# Side-chain replacements in a minibinder against an acyl-CoA thioesterase

The target is an acyl-CoA thioesterase from Bacillales, or possibly one domain of it.

Target sequence: MNSITEIVVKEEDIDSLGHVNHMIYLQYLQAGRTDWFKKTGLSFEKLNKRNIESVVLKLEILYKQEAKVDERLIVKTIPLRLGNTSFVFEQKILNQREEVITEATVTEVMFDLITRKSRPVVDEIILGFQKE

Starting minibinder: GFDYDKVDPLSLGDLLKLAFEKNKDAREAFIDIRRLISDDGNYEAKVIIYNFDGKLYITITITDKDGNEEVFEFEIDLN

Predicted complex (target, then binder):
Amino acid sequence: MNSITEIVVKEEDIDSLGHVNHMIYLQYLQAGRTDWFKKTGLSFEKLNKRNIESVVLKLEILYKQEAKVDERLIVKTIPLRLGNTSFVFEQKILNQREEVITEATVTEVMFDLITRKSRPVVDEIILGFQKE
Amino acid sequence: GFDYDKVDPLSLGDLLKLAFEKNKDAREAFIDIRRLISDDGNYEAKVIIYNFDGKLYITITITDKDGNEEVFEFEIDLN
Repeated sequence: MNSITEIVVKEEDIDSLGHVNHMIYLQYLQAGRTDWFKKTGLSFEKLNKRNIESVVLKLEILYKQEAKVDERLIVKTIPLRLGNTSFVFEQKILNQREEVITEATVTEVMFDLITRKSRPVVDEIILGFQKE
Repeated sequence: GFDYDKVDPLSLGDLLKLAFEKNKDAREAFIDIRRLISDDGNYEAKVIIYNFDGKLYITITITDKDGNEEVFEFEIDLN
């Protein structure tokens, strides 16, 4: 399942030079993944009640353009690969002209909070990766 | 392959906050990527963040319009 998440650049996201701080793009990408999980019926709270968490192992980001105050952005979150205990998203941030602002590849690991070890990916995520 | 049991379970934001407390040069470089990239799209920045075995690895590659690269690498012990 591919997801689309709308973002409005806020004044608080802007640095002293009038552009979005590059750390804030990480928050936009995370909002996209959070929205993707929600659309599969998950939330951080639901996973946490099961003593399960999704943890970022690797984040690869390509910054191509800057976003400005009051721009409307979309985050596309695309399932790329599914492993036994890990999964990979491809993400893109686009502006209103459909130009790519940022590209990302995010590797996440399913983690058992009691044992402090990786565990098999939960069914909701597996089904989300299998949907068209 | 990877031993995923060595991945730190903290959120990426919490991991970065902890790492930047321990390594100010990495913090400055990452927060200030904008100073390394021009406003007119003459530069691209690639950032790789890797969380493994109690360490955070950060690689920043800046590429200009002619294809010249400048690379900054940080290994930050989170313990």

All structures and effects on binding here are computed by a model, not measured.

1. Asp5Gln/Ile49Met is expected to hurt, so the starting design remains the incumbent. The binder's loop residue Asp5 rests against target Lys117 and hydrogen-bonds to Ser118, whereas the longer, neutral glutamine only grazes Arg116. In the binder's first strand, Met49 keeps the backbone bond to target Leu59 and also reaches Leu26. The pose shifts, and binder Tyr4 leaves target Leu57, Ser86 and Val109. The loosened loop may outweigh the added contact, though neither replacement is isolated.

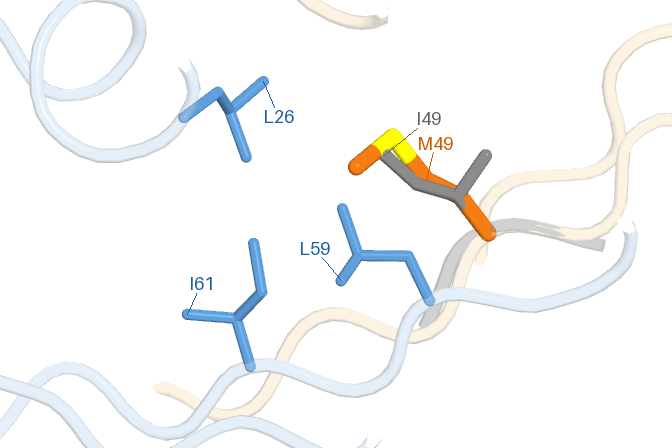
Ile49Met near target Leu26, Leu59 and Ile61, with the old side chain gray, the new one orange and target residues blue. Throughout, dashed lines are the polar contacts of just the one model drawn; only those that persist from model to model count as bonds in the text.

2. The mutant Asp5Gly/Arg34Met is less likely to bind than the incumbent, by the model. Glycine trades the bonds to target Ser118 for a backbone bond to Arg116. In the binder's second helix, Arg34 lies against target Leu17, His19, His22 and Glu66, while uncharged methionine meets only His22 and Tyr63. The binder settles differently, gaining some contacts but losing those of its Val7 and Pro9 with target Leu57 and Phe111. Either replacement could be responsible.

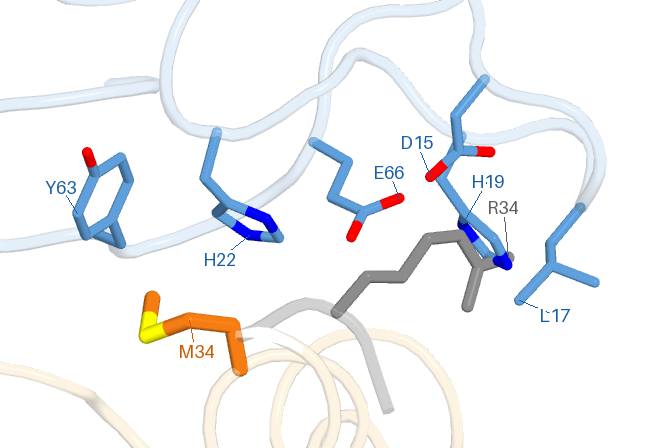
Arg34Met with target Leu17, His19, His22, Tyr63 and Glu66.

3. Tyr50Leu is expected to help, and this mutant becomes the incumbent. In the binder's first strand, tyrosine covers target Leu57 and Lys58, and leucine keeps the Leu57 contact. A smaller aliphatic side chain may fit that nonpolar neighbor more comfortably, but no new contact accounts for the gain.

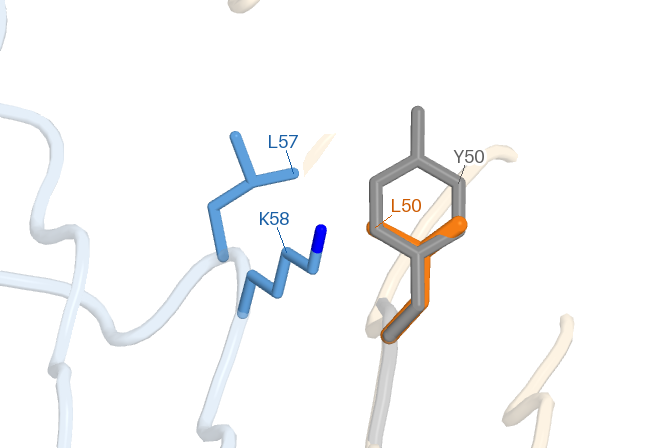
Tyr50Leu beside target Leu57 and Lys58.

4. With Lys17Glu/Ile37Val, the model finds binding far less likely and cannot place the binder reliably. In the incumbent, Lys17 of the first helix has no lasting contact with the target, while Ile37 of the second sits against target His22, Tyr63 and Gln65. One replacement reverses a charge and the other removes a methylene group, and this mutant alone cannot separate their effects.

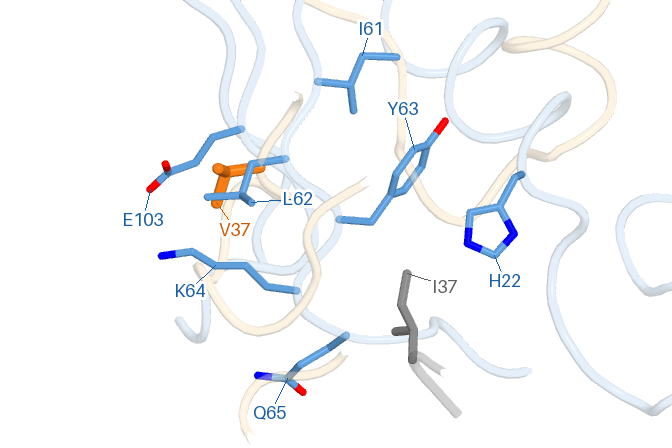
Ile37Val laid onto the incumbent's pose, near target His22, Tyr63 and Gln65.

5. Ile37Val/Val71Thr is more likely to bind, by the model, and both replacements are carried forward. The shorter Val37 only brushes target His22, Tyr63 and Gln65, and binder Phe30 now meets His22, perhaps because the helix seats differently. Position 71, in the binder's third strand, makes no consistent target contact with either side chain. Neither replacement can take sole credit, but valine is evidently tolerated here, which casts suspicion on Lys17Glu in the previous mutant.

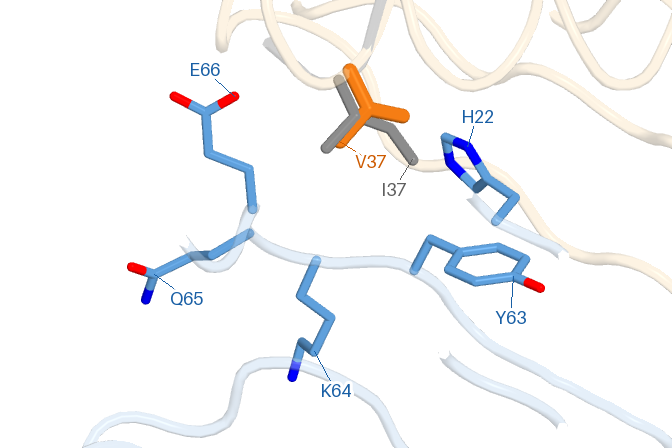
Ile37Val among target His22, Tyr63, Gln65 and Glu66.

6. Ser38Ala is expected to hurt relative to the new incumbent. Serine, in the binder's second helix, touches target His19. Alanine touches Glu66 instead, and binder Val37 closes on target Tyr63. A small polar side chain may suit the histidine and glutamate here better than a methyl group, although no hydrogen bond is seen to be lost.

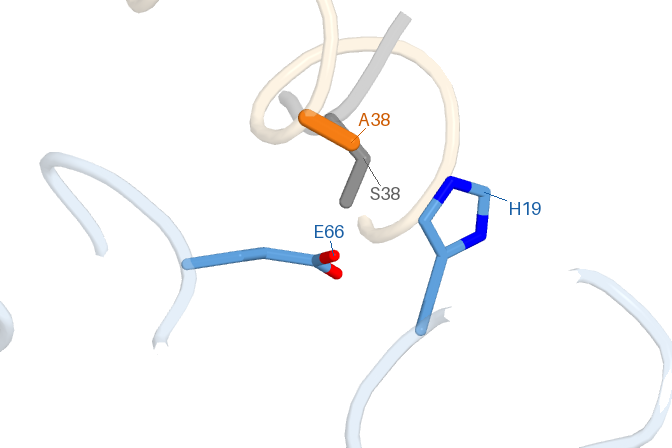
Ser38Ala between target His19 and Glu66.

7. Val7Ile/Arg34Met makes binding less likely, by the model. Val7 in the binder's loop lies on target Val55 and Leu57, but the larger isoleucine holds neither. In the incumbent, Arg34 now forms a salt bridge with target Asp15, touches His19 and bonds to His22 through its own backbone. Methionine retains only nonbonded contact with His22 and adds Tyr63, while binder Phe30 and Ile33 lose His22. Both sites give up contacts, so both may contribute.

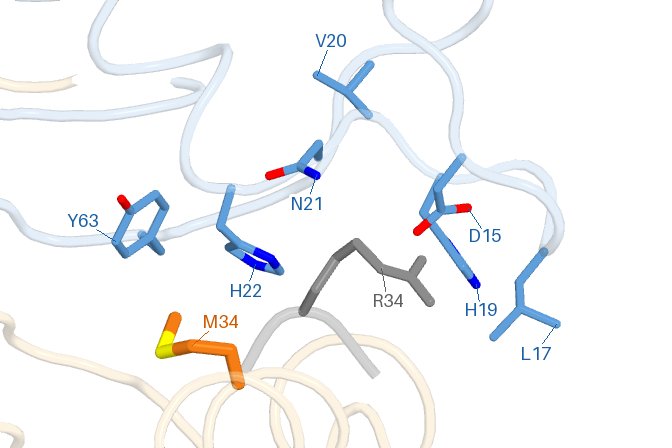
Arg34Met with target Asp15, His19, His22 and Tyr63.

8. The single replacement Lys6Leu is expected to hurt. Neither side chain at this binder loop position stays in touch with the target, although binder Arg34 loses target His19. The contacts offer no clear explanation, but leaving a hydrophobic side chain in solvent may be unfavorable.

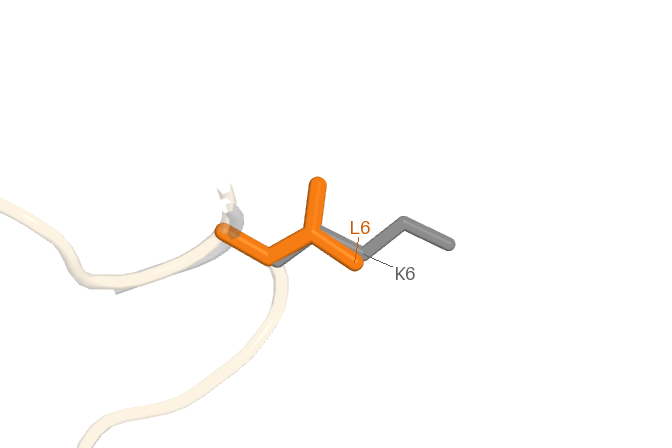
Lys6Leu, with no target residue near enough to draw.

9. By the model, Asp5Gly on its own is less likely to bind than the incumbent. The contact with target Lys117 and the hydrogen bonds to Ser118, including its backbone, give way to glancing contact with those residues, Phe111 and Arg116. This isolates position 5 and suggests that a short, acidic hydrogen-bond acceptor anchors the loop beside a basic stretch of the target, consistent with both earlier mutants there.

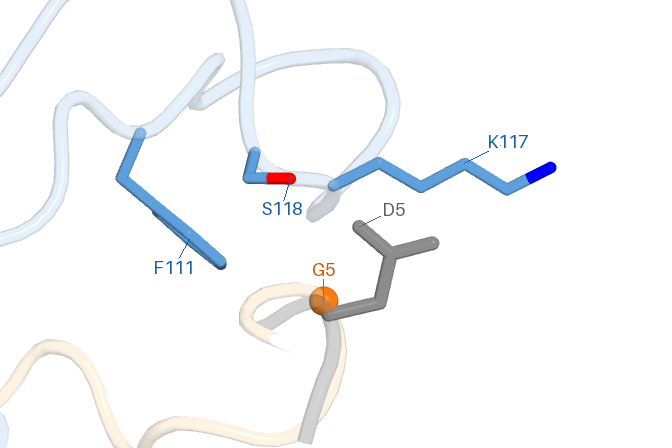
Asp5Gly near target Phe111, Lys117 and Ser118.

10. Phe2Ile/Asp8Pro is also expected to hurt. Both replacements lie in the binder's opening loop, where isoleucine touches target Leu57 as phenylalanine does, and proline skims Val55 as aspartate does. Farther away, binder Ile48 loses target Lys58. The local contacts leave the outcome unexplained, though proline could restrict the loop's shape.

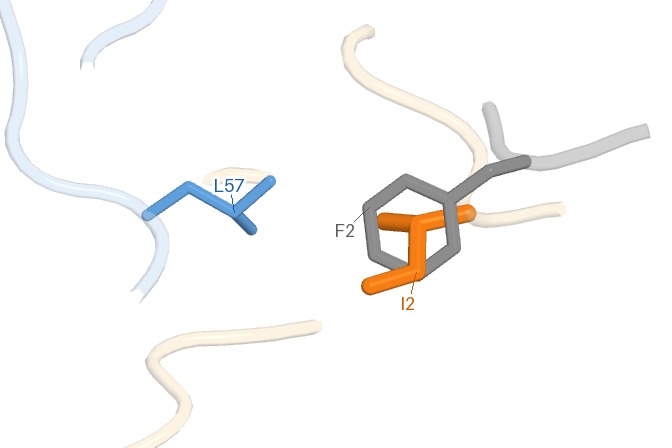
Phe2Ile against target Leu57.

11. For Ile48Lys, the model makes binding less likely. Ile48, in the binder's first strand, spans target Lys58 and Glu60. Lysine keeps only Glu60, without forming a salt bridge, and binder Leu12 loses target Leu59. A branched hydrophobic residue probably suits the strand and the carbon portions of these charged side chains, whereas a new positive charge may be repelled by target Lys58.

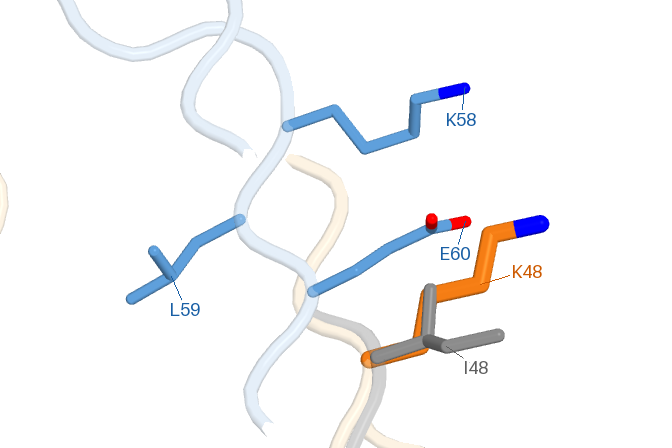
Ile48Lys across from target Lys58, Leu59 and Glu60.

12. The pair Leu12Ile/Phe30Met is expected to hurt. In the binder's first helix, Leu12 rests on target Leu59, which isoleucine scarcely reaches. In the second, Met30 preserves the contact with target His22 but lacks an aromatic ring. Poorer shape matching at either site is plausible.

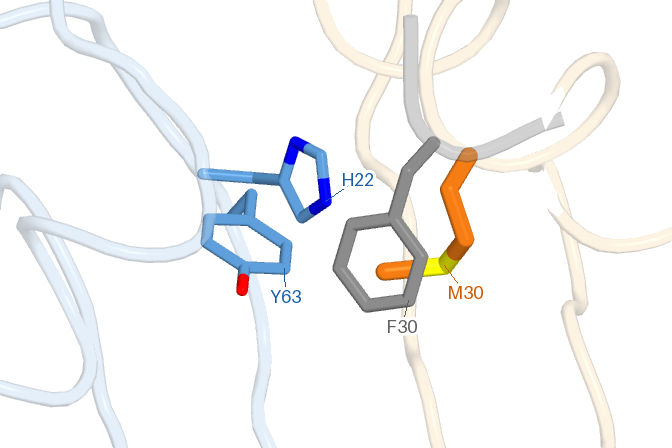
Phe30Met near target His22 and Tyr63.

13. Lys6Leu/Asp8Pro is far less likely to bind, by the model. The binder's loop rearranges: the Leu6 backbone bonds to target Arg116, Pro8 drifts from target Val55, and binder Phe2 and Asp3 engage target Ser118 and Lys117, respectively. Meanwhile, binder Tyr4 loses target Ser86, and Asp5 loses Lys117 and its bond to the Ser118 backbone. The new bonds apparently fail to make up for the original anchor. Both replacements have already appeared in less favored mutants, and their costs may compound.

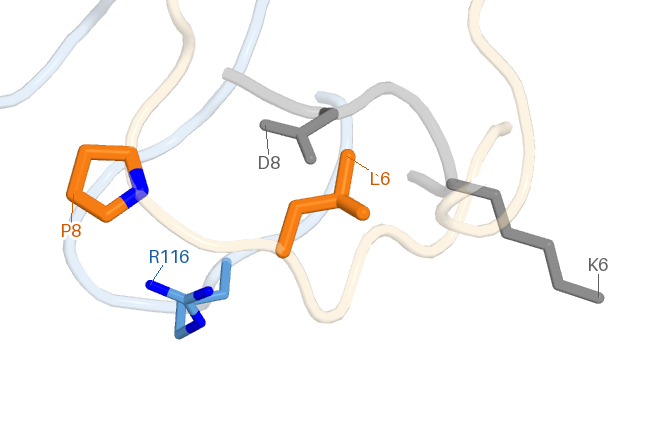
Lys6Leu/Asp8Pro near target Arg116, with the old binder laid onto the new pose.

14. Arg34Ser/Ser38Ala is expected to hurt. Ser34 touches target His22 and hydrogen-bonds to its backbone, but it is too short and uncharged to replace the salt bridge to Asp15. Ala38 contacts target His19 and Glu66, and binder Val37 gains target Tyr63. Since Ser38Ala is unfavorable alone, the decline cannot be assigned wholly to the missing arginine.

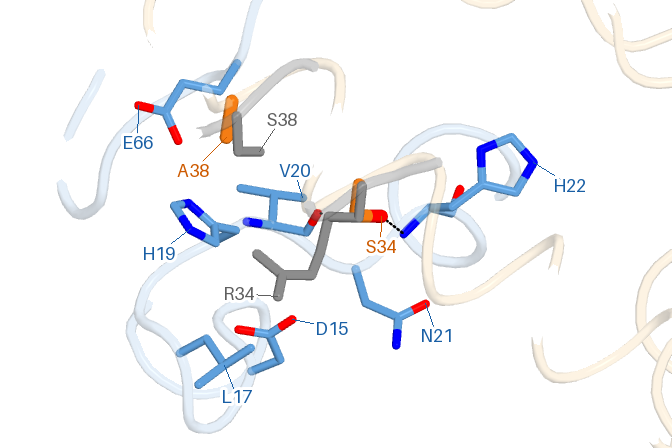
Arg34Ser/Ser38Ala with target Asp15, His19, His22 and Glu66.

15. Lys46Phe is expected to hurt badly, leaving the model with no dependable arrangement of the complex. In the incumbent, Lys46 on the binder's first strand only lightly touches target Ile61 and Leu62, so direct contacts do not explain so large an effect. It forms a salt bridge with target Glu60 in the starting design, which hints that its charge matters. A bulky aromatic ring might also disturb the strand pairing.

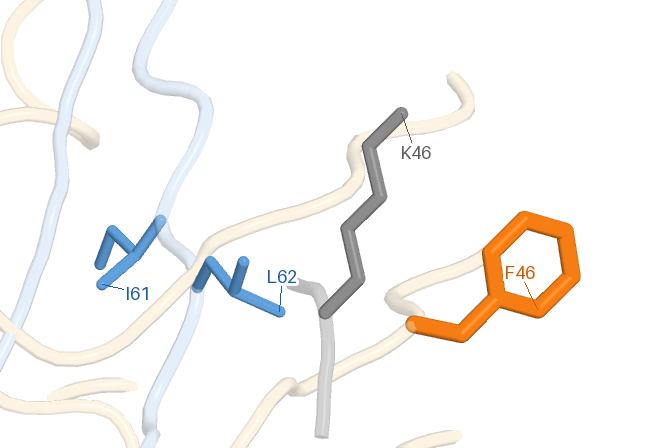
Lys46Phe laid onto the incumbent's pose, beside target Ile61 and Leu62.

16. Arg34Leu, tested alone, is less likely to bind, by the model. Like methionine, leucine lies against target His22 and Tyr63 and gives up Asp15 and His19. Binder Ile33 also loses target His22, while Ser38 gains Glu66. Taken with the methionine and serine mutants, this suggests that the target's polar loop prefers the reach and positive charge of arginine.

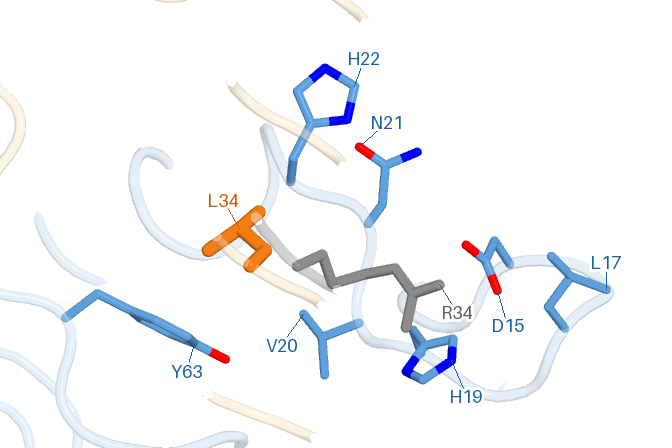
Arg34Leu with target Asp15, His19, His22 and Tyr63.

17. Ile49Leu/Asn51Lys is expected to hurt greatly. Both residues belong to the binder's first strand. Leu49 keeps its contact and backbone bond with target Leu59. Lys51 keeps the backbone pairing with target Leu57, but loses asparagine's side-chain contact there and its hydrogen bond to the Val56 backbone. Binder Ala45 also loses side-chain contact with target Tyr63. The missing amide is the likelier cause, though it is not tested separately.

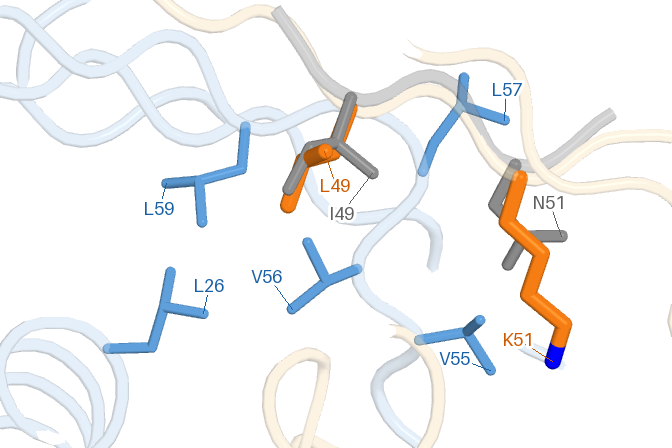
Ile49Leu/Asn51Lys along target Val56, Leu57 and Leu59.

The best design is the mutant from paragraph 5, carrying Ile37Val/Tyr50Leu/Val71Thr. By the model, it is far more likely to bind than the starting design, and its interface is predicted with confidence.

Final sequence: GFDYDKVDPLSLGDLLKLAFEKNKDAREAFIDIRRLVSDDGNYEAKVIILNFDGKLYITITITDKDGNEETFEFEIDLN

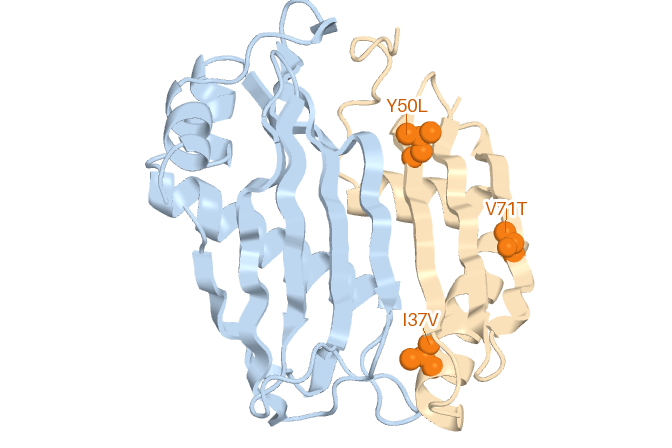
The final complex, with the target pale blue, the binder pale orange and the side chains that differ from the start as orange spheres.

The predictions favor a binder that pairs with the target's exposed strand, with binder Ala45, Val47, Ile49 and Asn51 making backbone bonds to target Tyr63, Ile61, Leu59 and Leu57. Along that strand they prefer lysine at 46, a branched hydrophobic residue at 48, leucine over tyrosine at 50, and asparagine at 51 to bond to the backbone of target Val56. In the binder's opening loop, Asp5 supplies a short acceptor for target Ser118, while Phe2, Tyr4, Val7 and Pro9 cover the nonpolar patch of target Val55, Leu57, Val109 and Phe111. The binder's helices offer hydrophobic side chains to target His22, Met23 and Leu59, with a long, positive Arg34 for target Asp15 and a small, polar Ser38 beside His19.

The predictions disfavor neutral residues at binder position 34, removal of Asp5 or Ser38, leucine at 6, lysine at 48 and especially phenylalanine at 46. Proline at 8, glutamate at 17 and lysine at 51 are also suspect, although each appears only in double mutants.